# Editing a minibinder against an archaeal DUF86 domain-containing protein

The target, a DUF86 domain-containing protein from Archaea: MEDIQDYEWANDWNTIVELFNTINRLKELFNCLDVPYLREVEQRILILNLEKYVCSLQNYIIEKYS

The starting binder: PSIEELVKALEETAEAFRATAEVLVENMKEVGVSEETKEEIISVVKDFFAAGLNTAYKIGDKKLIKKAKKMKKEILKKVRSV

Predicted complex (target, then binder):
């Protein structure tokens, strides 16, 4: 039987997994849109920035349970 | 790390997502999208906020929950209006 902390860790980790899954789906959506090159650069910068924030959340979760 | 730091990180992540979604909406308007692609965009927005709200509910921060729900509604309104 899992203790309460293991359950809480799994839930927090699943949030991170789902956030990264949505980022990957966003990348696919942007790739489907045939936009000019300068717009593609803007999209890449926004996605990198979003990934940065999700990575910060991931680090917080890792630190919370360490 | 404190709960306040976690709340701030969630807010910043949601704001970054909103900025990304707004550019996506502008691109949808510019190049046009199929109804299938529009439905996938709606699904991504819903899934992002479902994941974030799951953590917000665990924290119990009422302001964060209200802000996230409002942001989700506003983004979906923009996507659906395309």
């Amino acid at each position: 039987m899992e203790d309460i902390q293991d359950y809480e860790w799994a839930n927090d980790w699943n949030t991170i997994v789902e956030l990264f899954n949505t980022i990957n789906r966003l990348k696919e959506l942007f790739n489907c849109l045939d936009v000019p090159y300068l717009r593609e650069v803007e999209q890449r910068i926004l996605i990198l920035n979003l990934e940065k924030y999700v990575c910060s959340l991931q680090n917080y979760i890792i630190e919370k349970y360490s | 790390p404190s709960i306040e730091e976690l709340v701030k990180a969630l807010e910043e992540t949601a704001e970054a997502f909103r900025a990304t979604a707004e550019v996506l909406v502008e691109n949808m308007k510019e190049v046009g999208v199929s109804e299938e692609t529009k439905e996938e965009i709606i699904s991504v927005v819903k899934d992002f906020f479902a994941a974030g709200l799951n953590t917000a509910y665990k924290i119990g921060d009422k302001k964060l929950i209200k802000k996230a729900k409002k942001m989700k509604k506003e983004i979906l309104k923009k996507v659906r209006s395309v």

All structures here are predicted, and each edit's effect is computed at the modelled interface rather than measured.

## Design 1: N54K

N54K, in the binder's second helix, leaves predicted affinity about the same. The asparagine only grazes target N11 and T15, whereas the longer, positively charged lysine forms a salt bridge with target E18. The cost of taking both charges away from water may offset their attraction. The starting binder remains the baseline.

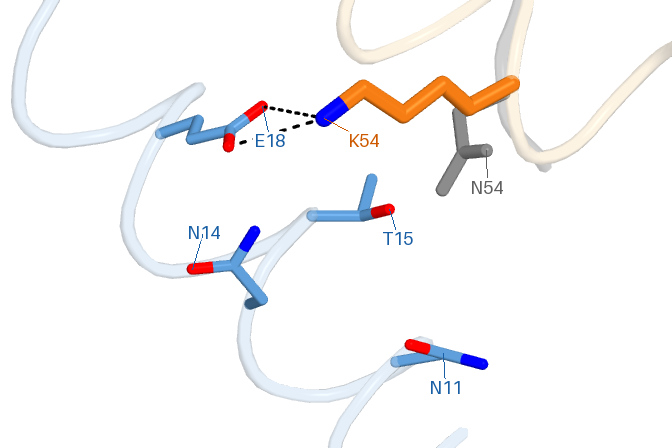
N54K with target N11, N14, T15 and E18, showing the old side chain in gray, the new one in orange and target residues in blue. Throughout, dashed lines are the polar contacts of just the one model drawn; the text counts only contacts that most of the models share.

## Design 2: A9I

With A9I in the first helix, predicted affinity rises sharply. Alanine reaches only target L57, while isoleucine rests against target S56, L57 and Y60. The larger, branched hydrophobic side chain probably fills space that alanine leaves empty. Elsewhere, binder T13 loses contact with target L57, binder T55 loses its hydrogen bond to target T15, and binder K58 no longer sits near the like charge of target K64. This design becomes the baseline.

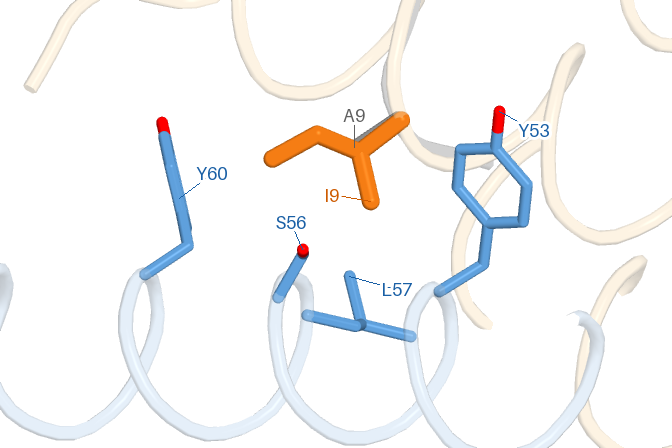
A9I with target Y53, S56, L57 and Y60.

## Design 3: E12G and I41A

Together, E12G in the first helix and I41A in the second have a positive predicted effect. Both shrink a residue, nearly removing contact with target Y53 and L29, respectively, while binder M28 gains contact with target L33. Less bulk may let the helices settle better, but the contacts do not clearly explain the gain, and neither edit can be credited alone. Both join A9I in the baseline.

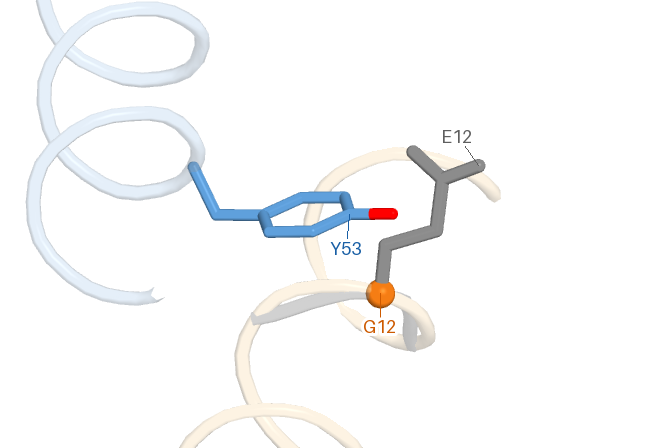
E12G beside target Y53.

## Design 4: E30N and T37K

Predicted affinity holds steady with E30N in the first helix and T37K in the second. The neutral asparagine gives up a salt bridge to target R39, which also loses its hydrogen bond to binder N27 but pairs with binder E26. The lysine lies against target L29 and C32, where threonine only brushed L29. Gains and losses may cancel, and neither edit is kept.

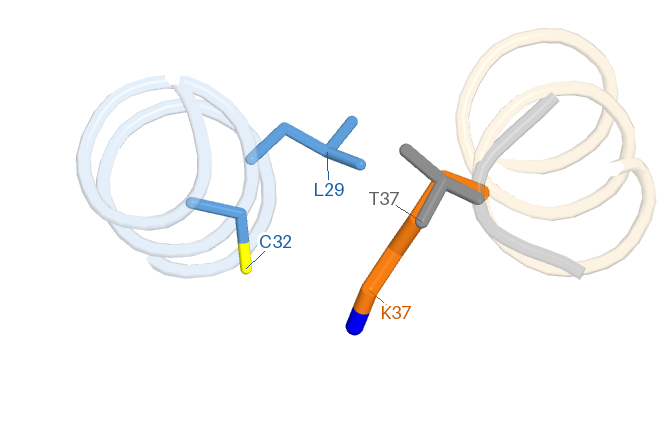
T37K with target L29 and C32.

## Design 5: A16F and A41F

A16F in the first helix and A41F in the second make predicted affinity fall. Binder F16 adds target L46 and N49 to alanine's partners, L50 and Y53, and binder F41 restores packing against target L29. However, binder T13 loses contact with target Y53. One or both rings may crowd the interface despite touching more of it. The baseline keeps both alanines.

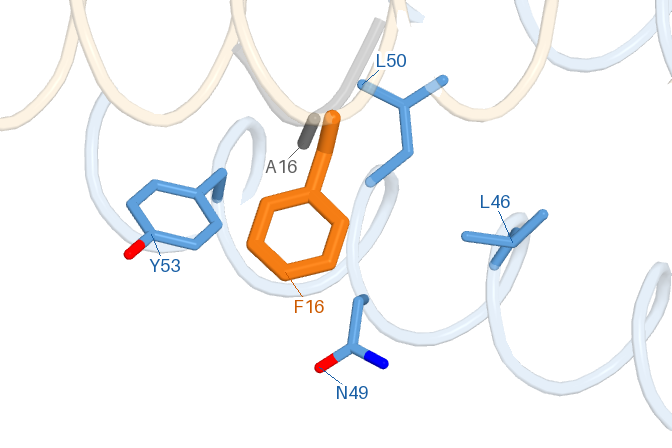
A16F among target L46, N49, L50 and Y53.

## Design 6: F48L

The predicted effect of F48L, in the second helix, is negative. Phenylalanine spans target L19 and T22, but leucine retains only T22. Since both side chains are hydrophobic, the ring's reach and broad surface are probably what this patch favors. Binder F48 stays.

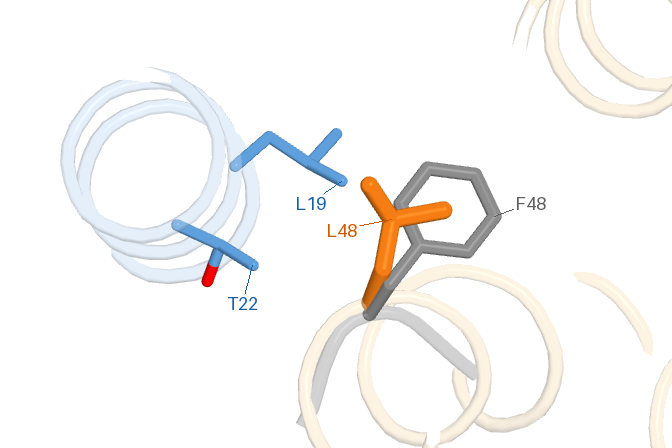
F48L with target L19 and T22.

## Design 7: E5L

E5L, early in the first helix, makes little difference to predicted affinity. Glutamate and leucine both lean on target Y60. The carbon stem of glutamate may already supply the nonpolar contact available here, leaving leucine little to add. The baseline is unchanged.

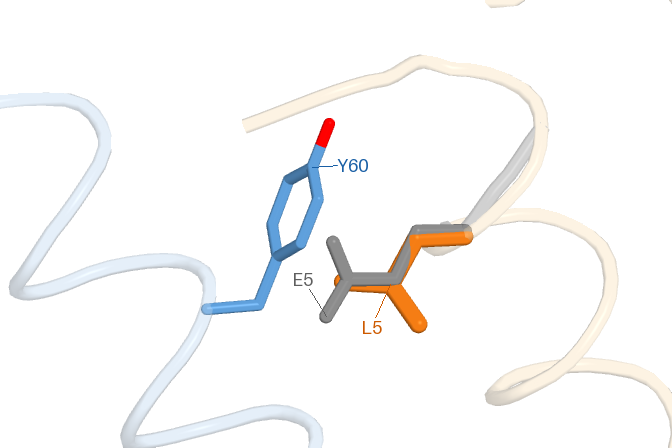
E5L beside target Y60.

## Design 8: N54K and V79I

Combining N54K with V79I, in the third helix, has a neutral predicted effect. Binder position 54 trades a hydrogen bond to target N11 for a salt bridge to target E18, apparently an even exchange, in keeping with design 1. Binder position 79 makes no consistent contact with the target as either residue. Neither edit is carried forward.

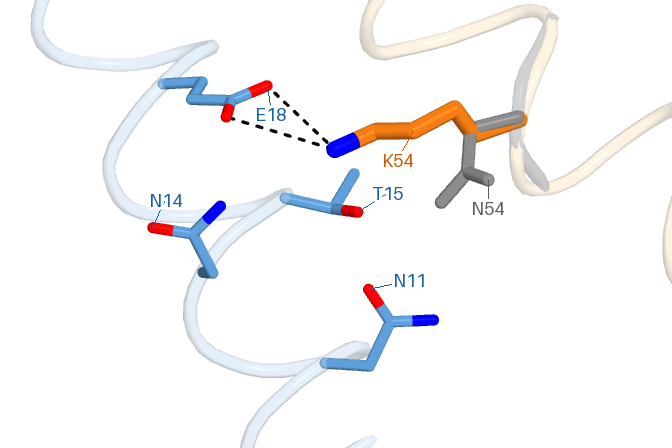
N54K near target N11, N14, T15 and E18.

## Design 9: G12V and V44T

With G12V in the first helix and V44T in the second, predicted affinity stays level. Binder V12 regains contact with target Y53. Threonine, similar in shape to the valine it replaces, stays against target R25 and L26, reaches target T22 and adds a hydrogen bond to R25. Partly burying its hydroxyl may cost what that bond returns. The baseline stands.

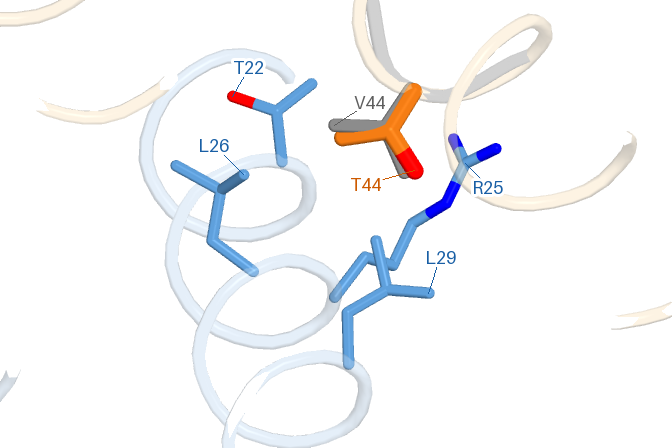
V44T with target T22, R25, L26 and L29.

## Design 10: G12Y and S43Q

Predicted affinity hardly moves when G12Y is paired with S43Q in the second helix. The new tyrosine meets target Y53, and binder T13 regains target L57, but the glutamine loses serine's hydrogen bond to target R25. As in design 9, restoring contact from binder position 12 brings no evident benefit, though the accompanying edit could mask one. Both edits are dropped.

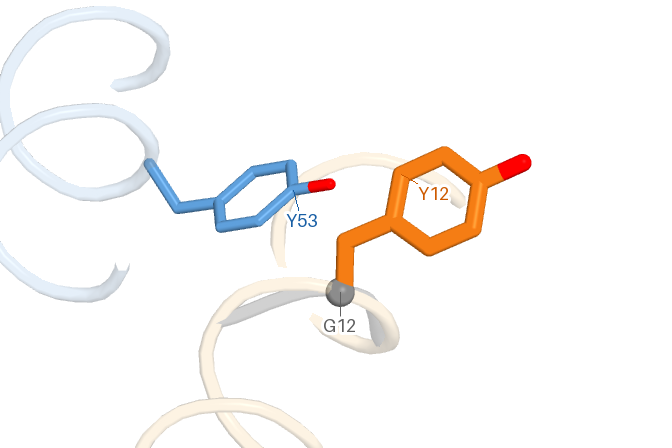
G12Y beside target Y53.

## Design 11: N27D and T55Q

N27D in the first helix and T55Q in the second leave predicted affinity essentially unchanged. Aspartate preserves asparagine's contacts with target V35 and Q43 and turns the hydrogen bond with target R39 into a salt bridge. Glutamine forms hydrogen bonds to target D12 and T15, where the shorter threonine scarcely reached T15. These polar links may simply replace bonds to water. Neither edit enters the baseline.

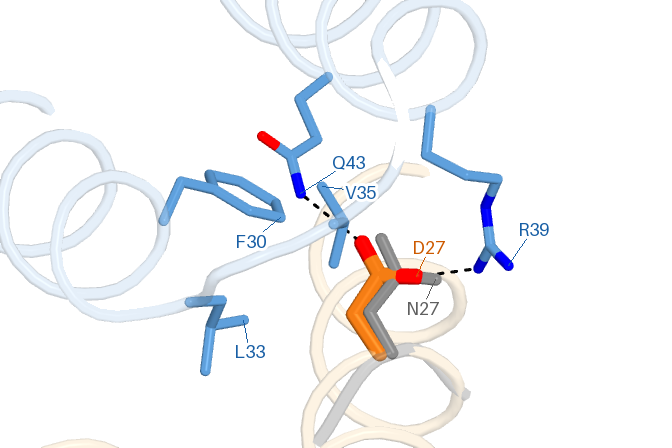
N27D among target F30, L33, V35, R39 and Q43.

## Design 12: M28I and N54E

The predicted effect of M28I in the first helix with N54E in the second is neutral. Isoleucine largely loses methionine's contact with target L33, and glutamate gives up the hydrogen bond to target N11 and sits near the like charge of target E18. New packing by binder V31, T37 and A41, against target V35, C32 and L29 respectively, may compensate. The baseline stays as it is.

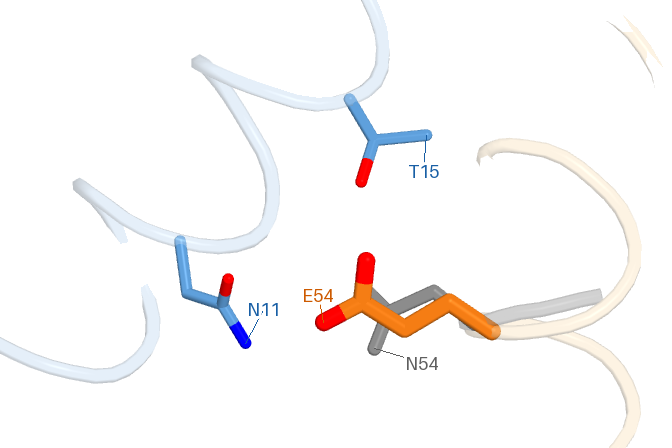
N54E with target N11 and T15.

## Design 13: E40D

E40D, in the second helix, produces no clear change in predicted affinity. Aspartate keeps the charge but is one carbon shorter, losing the salt bridge to target R25 and most of the contact with target L29. That bridge seems dispensable, perhaps because binder D47 also pairs with target R25. The baseline retains glutamate.

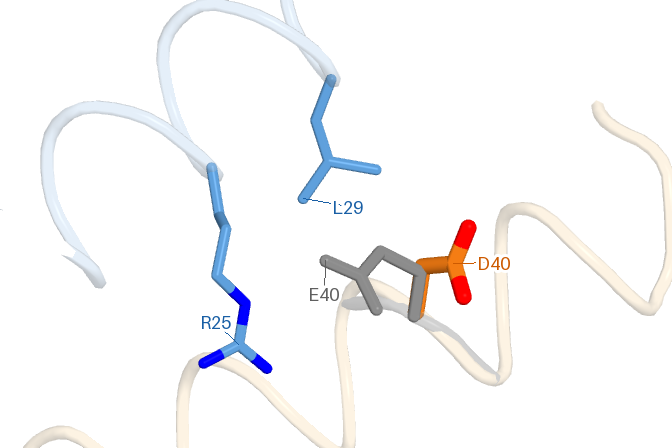
E40D with target R25 and L29.

## Design 14: S43A

After S43A, in the second helix, predicted affinity is much the same. Removing the hydroxyl removes a hydrogen bond to target R25. With no other edit involved, this suggests that the bond contributes little, possibly because the arginine has acidic partners on the binder. The edit is not kept.

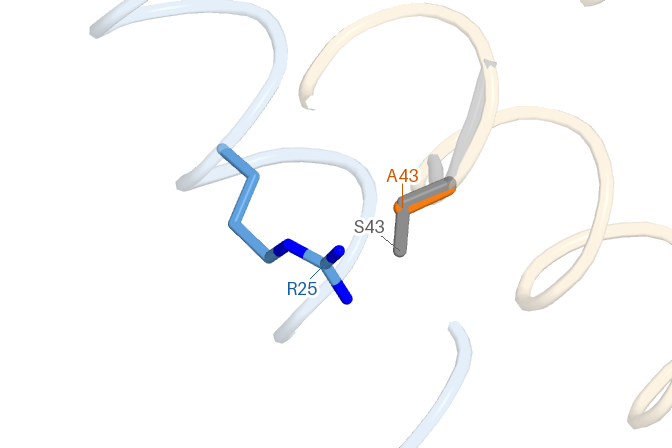
S43A beside target R25.

## Design 15: I9V and T20Y

With I9V and T20Y, both in the first helix, predicted affinity falls steeply. Valine still touches target S56 and L57 but no longer reaches target Y60, which binder S2 and E5 also lose. At binder position 20, threonine sits against target F30 and L46. Tyrosine instead contacts target L26, Q43, L46 and I47 and hydrogen bonds to the L26 backbone.

The bulky ring may shift the helix while the smaller valine loosens its first turns, but their shares of the loss cannot be separated. Both edits are discarded.

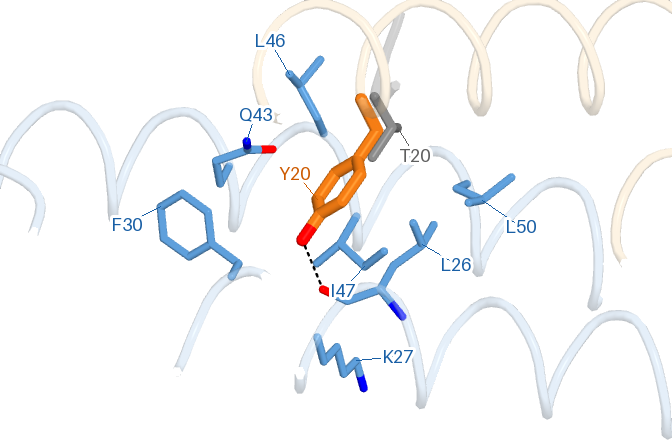
T20Y among target L26, K27, F30, Q43, L46, I47 and L50.

## Design 16: E5R and A51L

E5R in the first helix and A51L in the second have a negligible predicted effect. Arginine stays against target Y60 and adds a salt bridge to target E63. Leucine keeps alanine's contact with target L19 and also reaches target E18, while binder V44 shifts from target L26 to L29. The contacts do not show why these additions yield no gain. The baseline is retained.

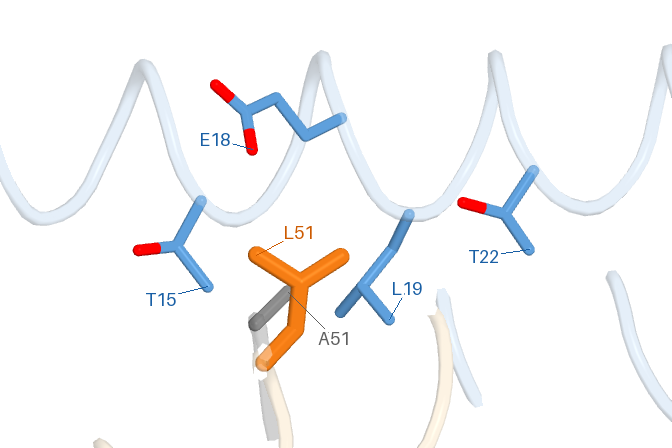
A51L with target T15, E18, L19 and T22.

## Design 17: S43Y and K58N

Predicted affinity remains level with S43Y and K58N, both in the second helix. Tyrosine loses serine's hydrogen bond to target R25. Asparagine loses lysine's salt bridge to target D12 and hydrogen bond to target N11. These polar contacts appear to matter little, and neither edit is adopted.

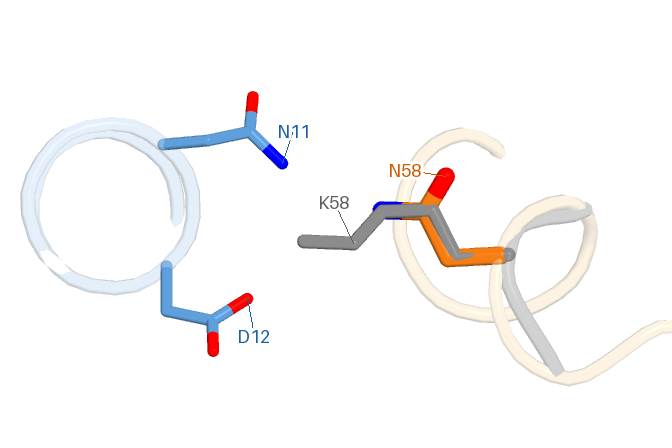
K58N with target N11 and D12.

## The overall best design

Design 3, carrying A9I, E12G and I41A, is the best of the series. Its predicted affinity is far above that of the starting binder, and its interface is modelled with confidence.

Its sequence: PSIEELVKILEGTAEAFRATAEVLVENMKEVGVSEETKEEAISVVKDFFAAGLNTAYKIGDKKLIKKAKKMKKEILKKVRSV

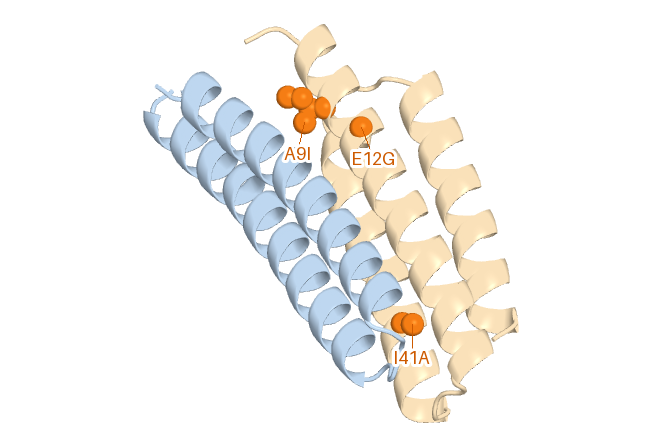
The whole final complex, with the target in pale blue, the binder in pale orange and side chains that differ from the start as orange spheres.

## What this target wants from a binder

The predictions favor hydrophobic side chains sized to their sites. The clearest cases are isoleucine at binder position 9, against target S56, L57 and Y60, and phenylalanine at binder position 48, across target L19 and T22. Binder F17 and L24 also lie on the target's hydrophobic face, although no edit tests them.

The predictions also favor keeping binder A16, T20 and A41 small, along with G12 in place of glutamate. This evidence comes from paired edits, and position 12 also tolerates valine and tyrosine in the combinations tried. Polar contacts from binder positions 5, 27, 30, 40, 43, 54, 55 and 58 appear flexible, since designs that add or remove them show little predicted change.

The changes to avoid, by these predictions, are shrinking binder F48, placing large rings at binder positions 16 and 41 together, and combining a shorter side chain at binder position 9 with a bulky one at 20.